Review of a nanobody series against ribosomal silencing factor RsfS

The nanobody covered a surface of bacterial ribosomal silencing factor RsfS where an aromatic-rich helical stretch meets loops and strands bearing both hydrophobic and charged side chains. All structures and binding effects described here came from computation, with none measured.

Target sequence: MDSRQATFAAANAAEAKKSLSTVVLDVRQVTLIADYFVIAGGDSTNQVRAIVDSVDEALSKLGYRQRSIEGKADGRWVLLDYGDIIVHVLHEKERNFYKLEQFWNNGLIVPKVEWERSE

Starting binder sequence: EVQLVESGGGLVQPGRSLTLSCAASGFTISRNGMGWYRQAPGKQRELVAAIGKNSTKYADSVKGRFTISRDNAKNSIYLQMNSLRPEDTALYYCAAPNMRRPWVYWGQGTQVTVSS

Numbering runs sequentially along each chain, without an antibody scheme. Initially, the binder's framework residues Tyr37, Arg45, Leu47 and Trp106 lay against the target's Phe97 to Phe103 stretch. The binder's CDR2 loop reached target Val30, Gln102 and Asn105, while CDR3 extended across the strands. Each candidate was made from, and compared with, the best design so far.

Carrying Gly52Lys, the binder was predicted to attach less firmly. Gly52 in CDR2 had only grazed target Phe103, and the lysine variant could not be placed reliably. There may have been too little room for a long, charged side chain.

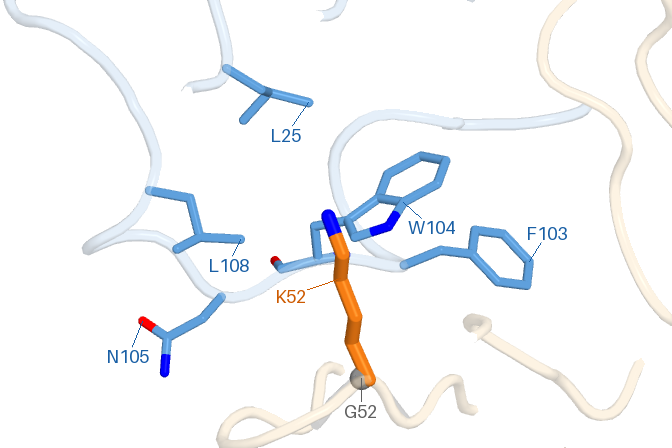
Gly52Lys is overlaid on the earlier pose near target Phe103, Trp104 and Asn105, with the old residue gray, the new one orange and target residues blue. In every panel, a dashed line is a polar contact in that particular model; the text counts only contacts that most of the models share.

With Met34Trp, the binder's hold was expected to loosen. Met34 in CDR1 had made marginal contact with target Phe103, and no dependable binding arrangement emerged with tryptophan. The large ring may have disturbed the nanobody's own packing.

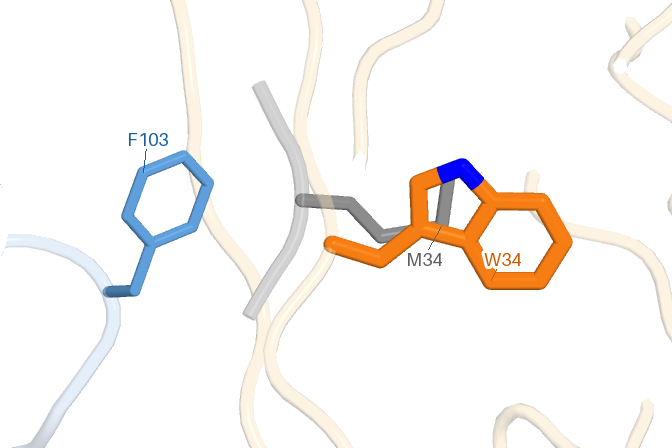
Met34Trp is shown beside target Phe103.

The computed verdict on Asn54Trp/Pro102Asp was detrimental. The backbone of Asn54 in CDR2 had hydrogen-bonded to target Asn105, and Pro102 in CDR3 had rested against target Glu70, Trp77 and Leu79. The variant's placement was uncertain. Aspartate seemed ill suited to that acidic and hydrophobic patch, although the two mutations could not be separated.

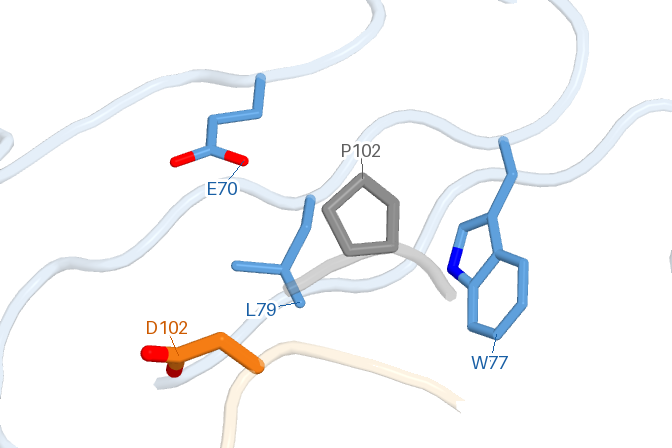
Pro102Asp is overlaid on the earlier pose near target Glu70, Trp77 and Leu79.

For Lys57Asn, predicted binding was far stronger than that of the best design so far. Lys57 in CDR2 had lain against target Gln102 and hydrogen-bonded to target Asn106. Asparagine kept the Gln102 contact and bonded to that residue's backbone instead, while binder Leu47 also gained contact with it. The shorter, neutral amide probably allowed a closer fit. This mutation was carried forward.

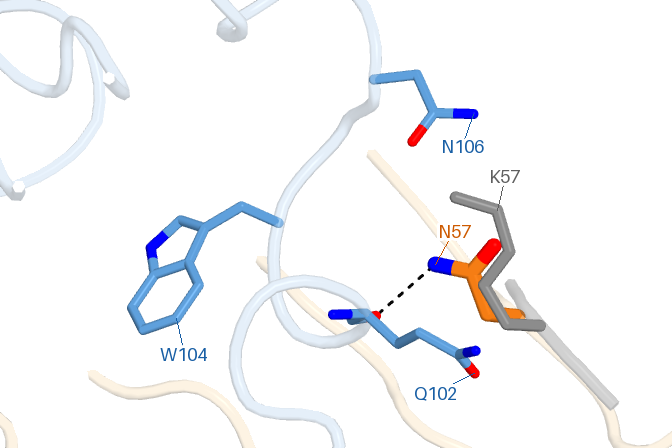
Lys57Asn is shown with target Gln102, Trp104 and Asn106.

Making Gly35Asp was predicted to compromise binding severely. Gly35 in CDR1 had sat just within reach of target Phe103, and the aspartate variant had no trustworthy placement. Burying a charge beside that ring would probably be costly.

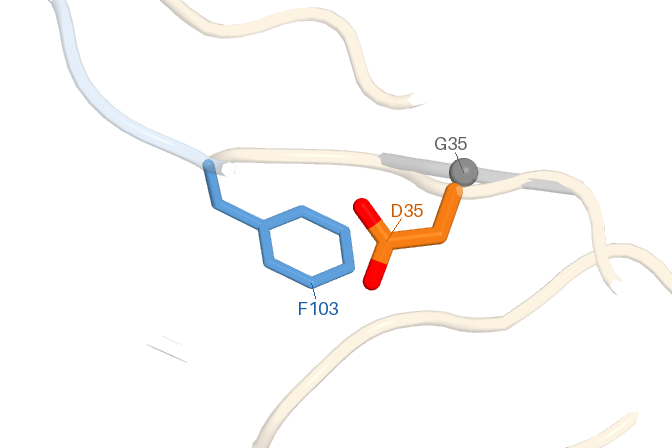
Gly35Asp is overlaid on the earlier pose beside target Phe103.

The candidate carrying Arg31Asn/Gly35Ala, both in CDR1, was expected to attach less firmly. Position 31 brushed target Thr31 before and after. Ala35 pressed against target Phe103, but binder Tyr37 lost its contact with that ring, and binder Met99 lost its packing and backbone hydrogen bond with target His88. The added methyl may have displaced its neighbours, though this pair alone could not establish that.

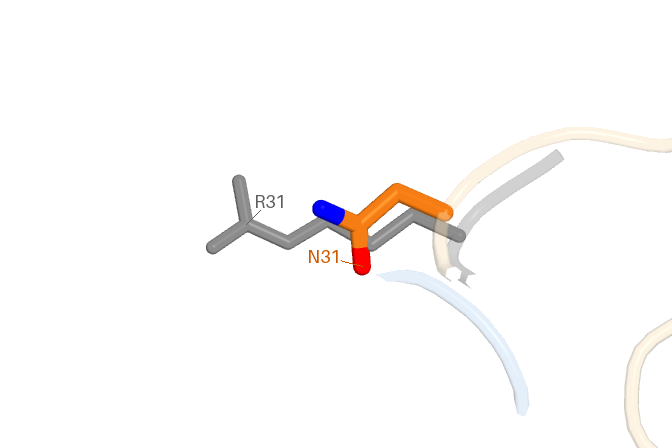
Arg31Asn is shown with no target residue close enough to draw.

With Arg31Asn alone, the modelled hold tightened, and the mutation was kept. Asn31 lightly touched target Val30 as well as Thr31, a difference too small to explain the gain. The result did point to Gly35Ala as the liability in the preceding pair.

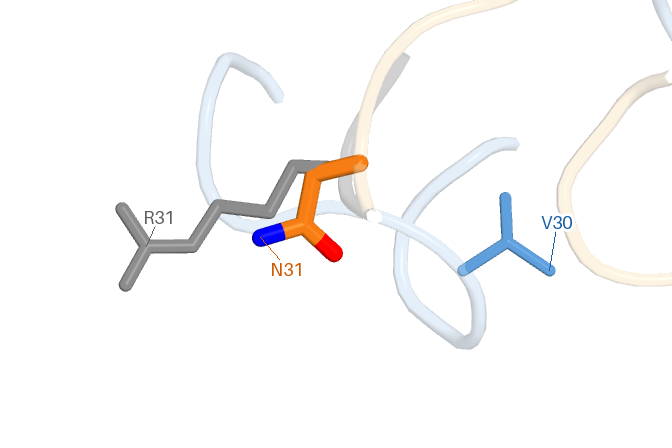
Arg31Asn is shown near target Val30.

Arg100Tyr was computed to be strongly detrimental. Arg100 in CDR3 had formed a salt bridge with target Asp81 and hydrogen bonds to the backbones of target Ile33 and Gly83. Tyrosine lay against target Ile33, Phe37 and Ile86 but made none of those polar links. They apparently outweighed both the ring's packing and any repulsion between the arginine and nearby target Arg67.

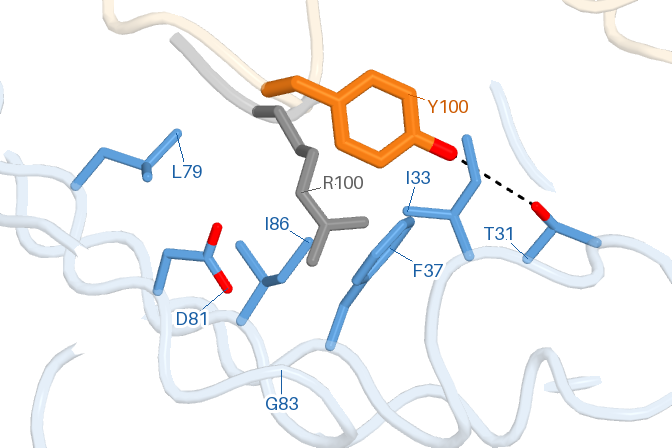
Arg100Tyr is shown among target Ile33, Phe37, Asp81, Gly83 and Ile86.

For Asn54Trp/Ser55His in CDR2, predicted binding was weaker. Both original residues had hydrogen-bonded with target Asn105. Trp54 instead leaned on target Val30, while His55 bonded to the backbone of target Trp104 and stayed against Asn105. Binder Met99 also gained contact with target Ile33. The new contacts seemingly did not repay the lost bonds, but neither mutation could be singled out.

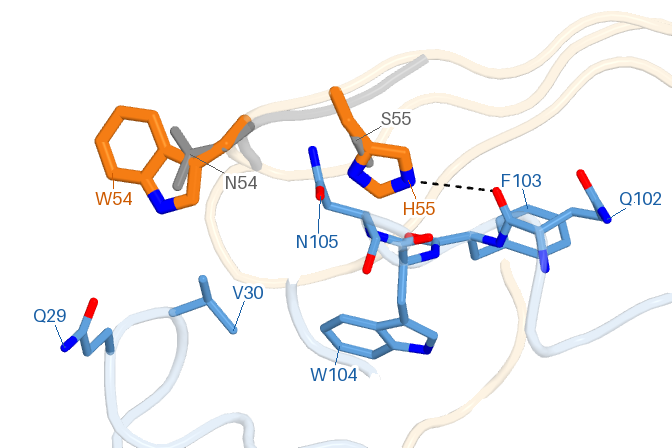
Asn54Trp/Ser55His is shown with target Val30, Trp104 and Asn105.

When Gly35Asp was tried again, now alongside Asn31, it was predicted to compromise binding badly. Glycine's faint contact with target Phe103 once more gave way to an unreliable placement, consistent with a site that had little tolerance for bulk or charge.

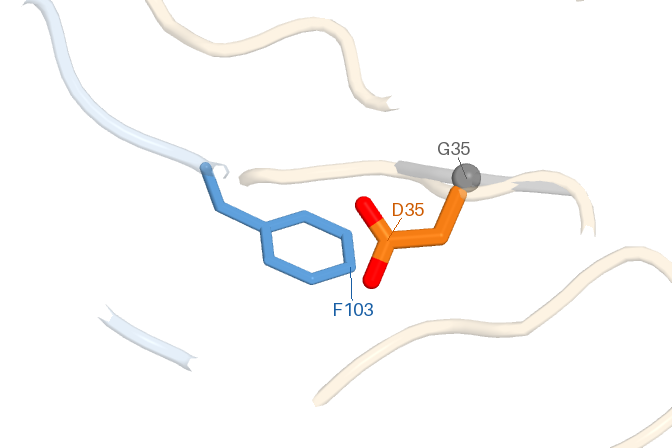
Gly35Asp is superimposed on the earlier pose next to target Phe103.

Carrying Met34Leu/Met99Val, the binder was modelled as attaching less firmly. Position 34 remained at the fringe of target Phe103. Met99 in CDR3 had nestled against target Phe37, His88 and Trp104, with a backbone hydrogen bond to His88, whereas valine reached only target Ile33. A short, branched side chain probably underfilled this pocket, although Leu34 may have contributed.

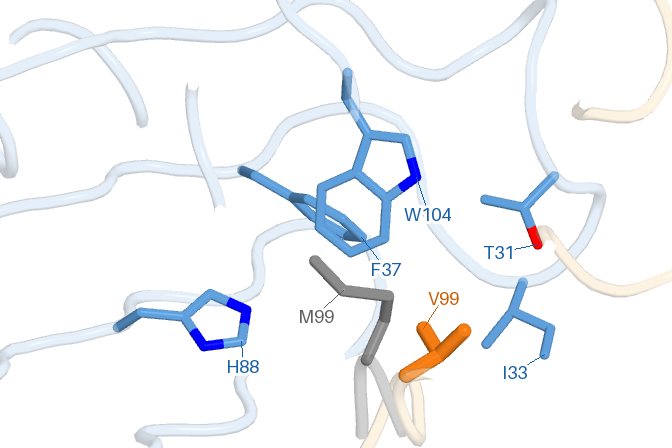
Met99Val is shown with target Ile33, Phe37, His88 and Trp104.

With Met34Phe/Pro97Trp, the hold was expected to loosen greatly. Phe34, like methionine, only skimmed target Phe103. Trp97 in CDR3 kept proline's contacts with target Leu100 and Phe103 and added Trp77 and His88, while binder Ser55 gained contacts with target Phe103 and Trp104. However, binder Tyr37 and Leu47 came off Phe103, and binder Asn54 lost its bond to target Asn105. The added bulk may have levered the framework away.

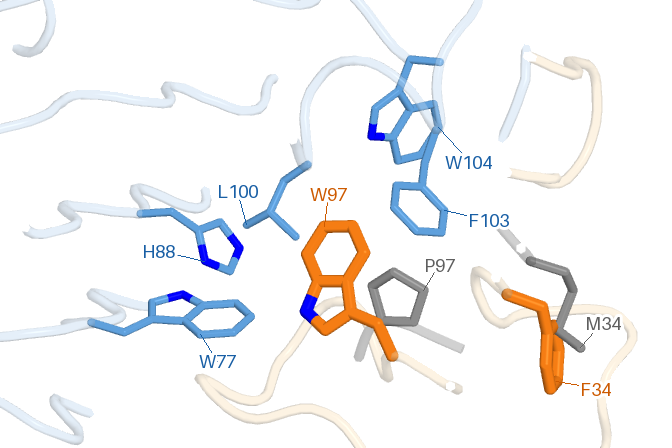
Met34Phe/Pro97Trp is shown with target Trp77, His88, Leu100 and Phe103.

The computed verdict on Pro102Tyr was strongly detrimental. Tyrosine kept contact with target Glu70 and Trp77 but exchanged Leu79 for Gly71, and binder Met99 lost its packing against target His88. Proline's compact ring probably both fitted this patch and held CDR3 in shape.

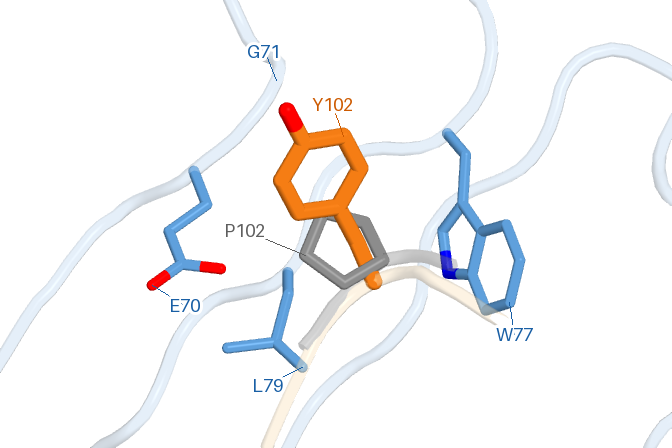
Pro102Tyr is shown with target Glu70, Gly71, Trp77 and Leu79.

For Met34Leu/Val104Leu, predicted binding was far weaker. Position 34 still scarcely met target Phe103. Val104 in CDR3 had lain against target Trp77 and Tyr98, and leucine traded Trp77 for Leu100. Binder Pro97 and Met99 gained some packing, but binder Asn54 and Ser55 lost their hydrogen bonds with target Asn105, as did Met99 with target His88. Such scattered losses suggested a shifted interface, attributable only to the pair.

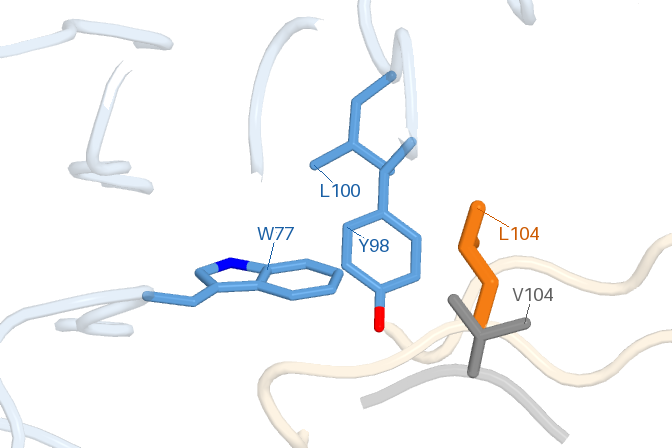
Val104Leu is shown with target Trp77, Tyr98 and Leu100.

Making Arg101Lys/Trp103Thr in CDR3 was predicted to improve binding. Lysine preserved arginine's salt bridge with target Glu70. Trp103 had only brushed target Glu70 and Trp77, and threonine retained the light Trp77 contact. Binder Asn31 gained a backbone hydrogen bond to target Thr31, while binder Met99 gained contact with target Ile33 and lost its bond to His88. Shedding a little-used ring may have let the loops settle, but neither mutation was tested alone. Both were carried forward.

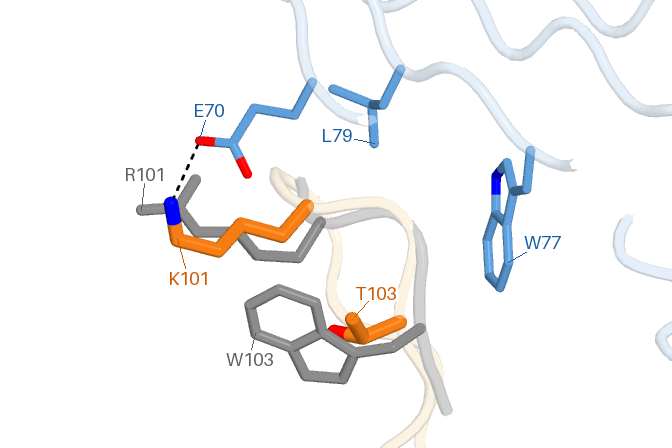
Arg101Lys/Trp103Thr is shown with target Glu70, Trp77 and Leu79.

Carrying Asn98Tyr, the binder was expected to attach far less firmly. Asn98 in CDR3 had hardly reached target Leu79, and tyrosine found no consistent contact. The contacts did not explain so large a loss, which may have reflected a change in loop shape.

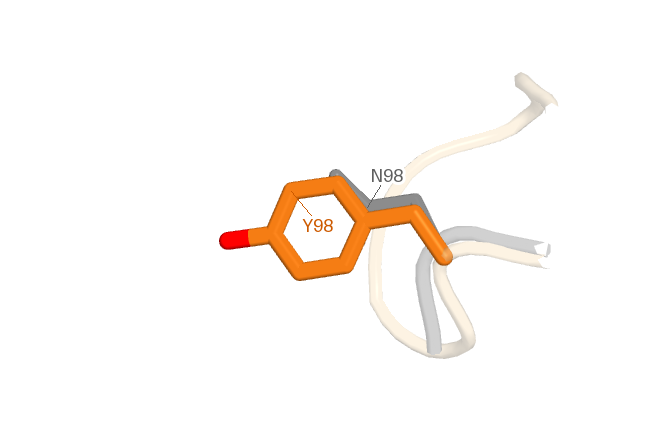
Asn98Tyr is shown with no target residue near enough to draw.

With Thr103Ile, the modelled hold loosened. Both side chains merely grazed target Trp77, but binder Asn31 lost its bond to target Thr31 and binder Lys101 lost its salt bridge with target Glu70. The effect therefore appeared indirect.

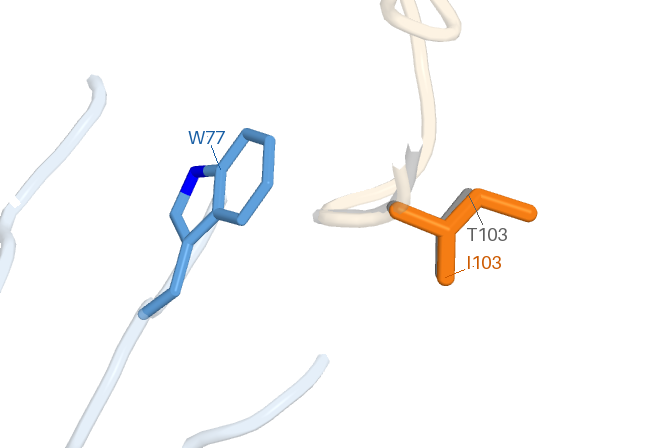
Thr103Ile is shown beside target Trp77.

Thr103Val was computed to be detrimental. The light contact with target Trp77 persisted, and the bond from binder Asn31 to target Thr31 again disappeared. Because valine is close to threonine in size and shape, the result suggested that the hydroxyl mattered.

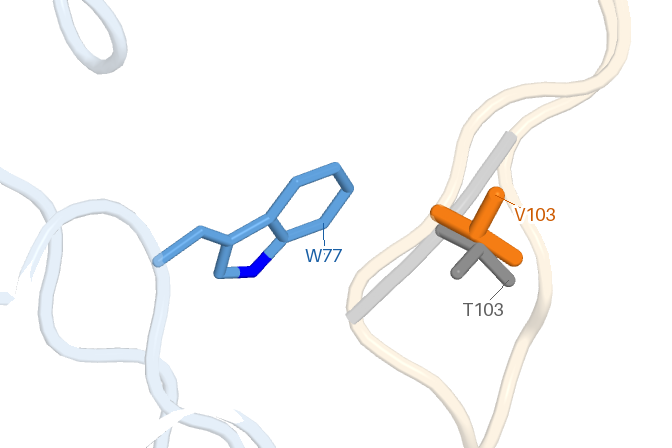
Thr103Val is shown beside target Trp77.

For Ser55Gly, predicted binding was on par with that of the best design so far, which was retained. Serine had rested against target Asn105 and hydrogen-bonded to its backbone, whereas glycine made only glancing contact. That bond apparently contributed little, or glycine's flexibility made up for it.

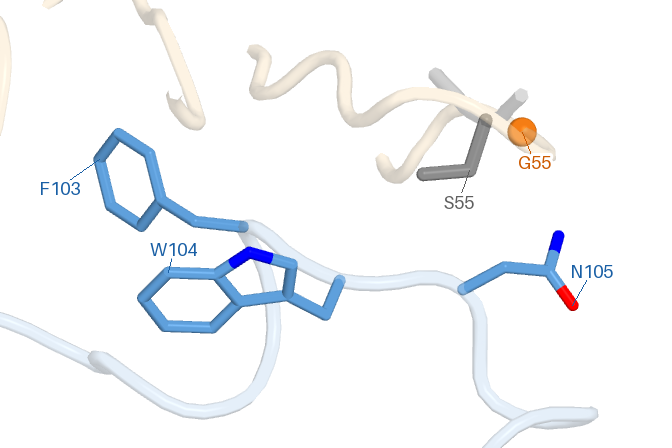
Ser55Gly is shown with target Phe103, Trp104 and Asn105.

The best design overall carried Arg31Asn/Lys57Asn/Arg101Lys/Trp103Thr. It was predicted to bind far better than the start, and its interface was modelled with confidence.

Final binder sequence: EVQLVESGGGLVQPGRSLTLSCAASGFTISNNGMGWYRQAPGKQRELVAAIGKNSTNYADSVKGRFTISRDNAKNSIYLQMNSLRPEDTALYYCAAPNMRKPTVYWGQGTQVTVSS

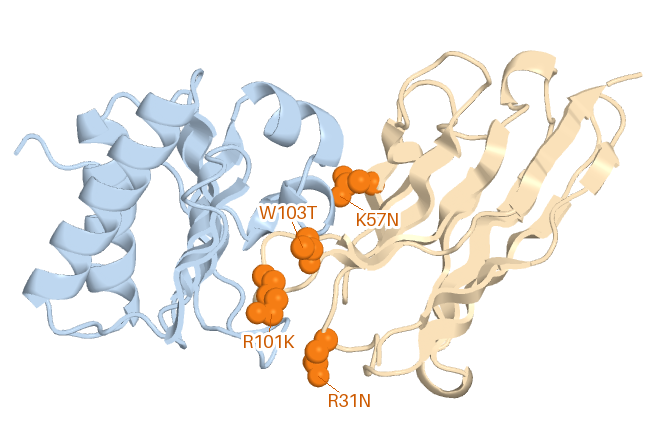
The final complex is shown with the target pale blue, the binder pale orange and side chains that differ from the start as orange spheres.

The predictions favored a binder that covered the target's aromatic surface closely without crowding it. Binder Tyr37, Leu47, Ala50 and Pro97 surrounded target Phe103, and binder Arg45 and Trp106 covered target Phe97. In CDR3, compact Pro102 suited target Trp77 and Leu79. The binder's long, flexible Met99 and small Pro97 and Val104 also appeared worth keeping, though their replacements were tested only in pairs.

The favored polar groups were an arginine at binder position 100 for target Asp81 and the nearby backbone, a positive charge at 101 for target Glu70, and a short amide at 57 for the backbone of target Gln102. Asparagine was preferred to arginine at binder position 31, and threonine to valine or isoleucine at 103, while 55 tolerated glycine. The predictions argued against replacing binder Gly35 or Gly52 with larger or charged residues, against large aromatics at binder positions 34, 98, 100 and 102, and against adding local packing at the expense of contacts elsewhere.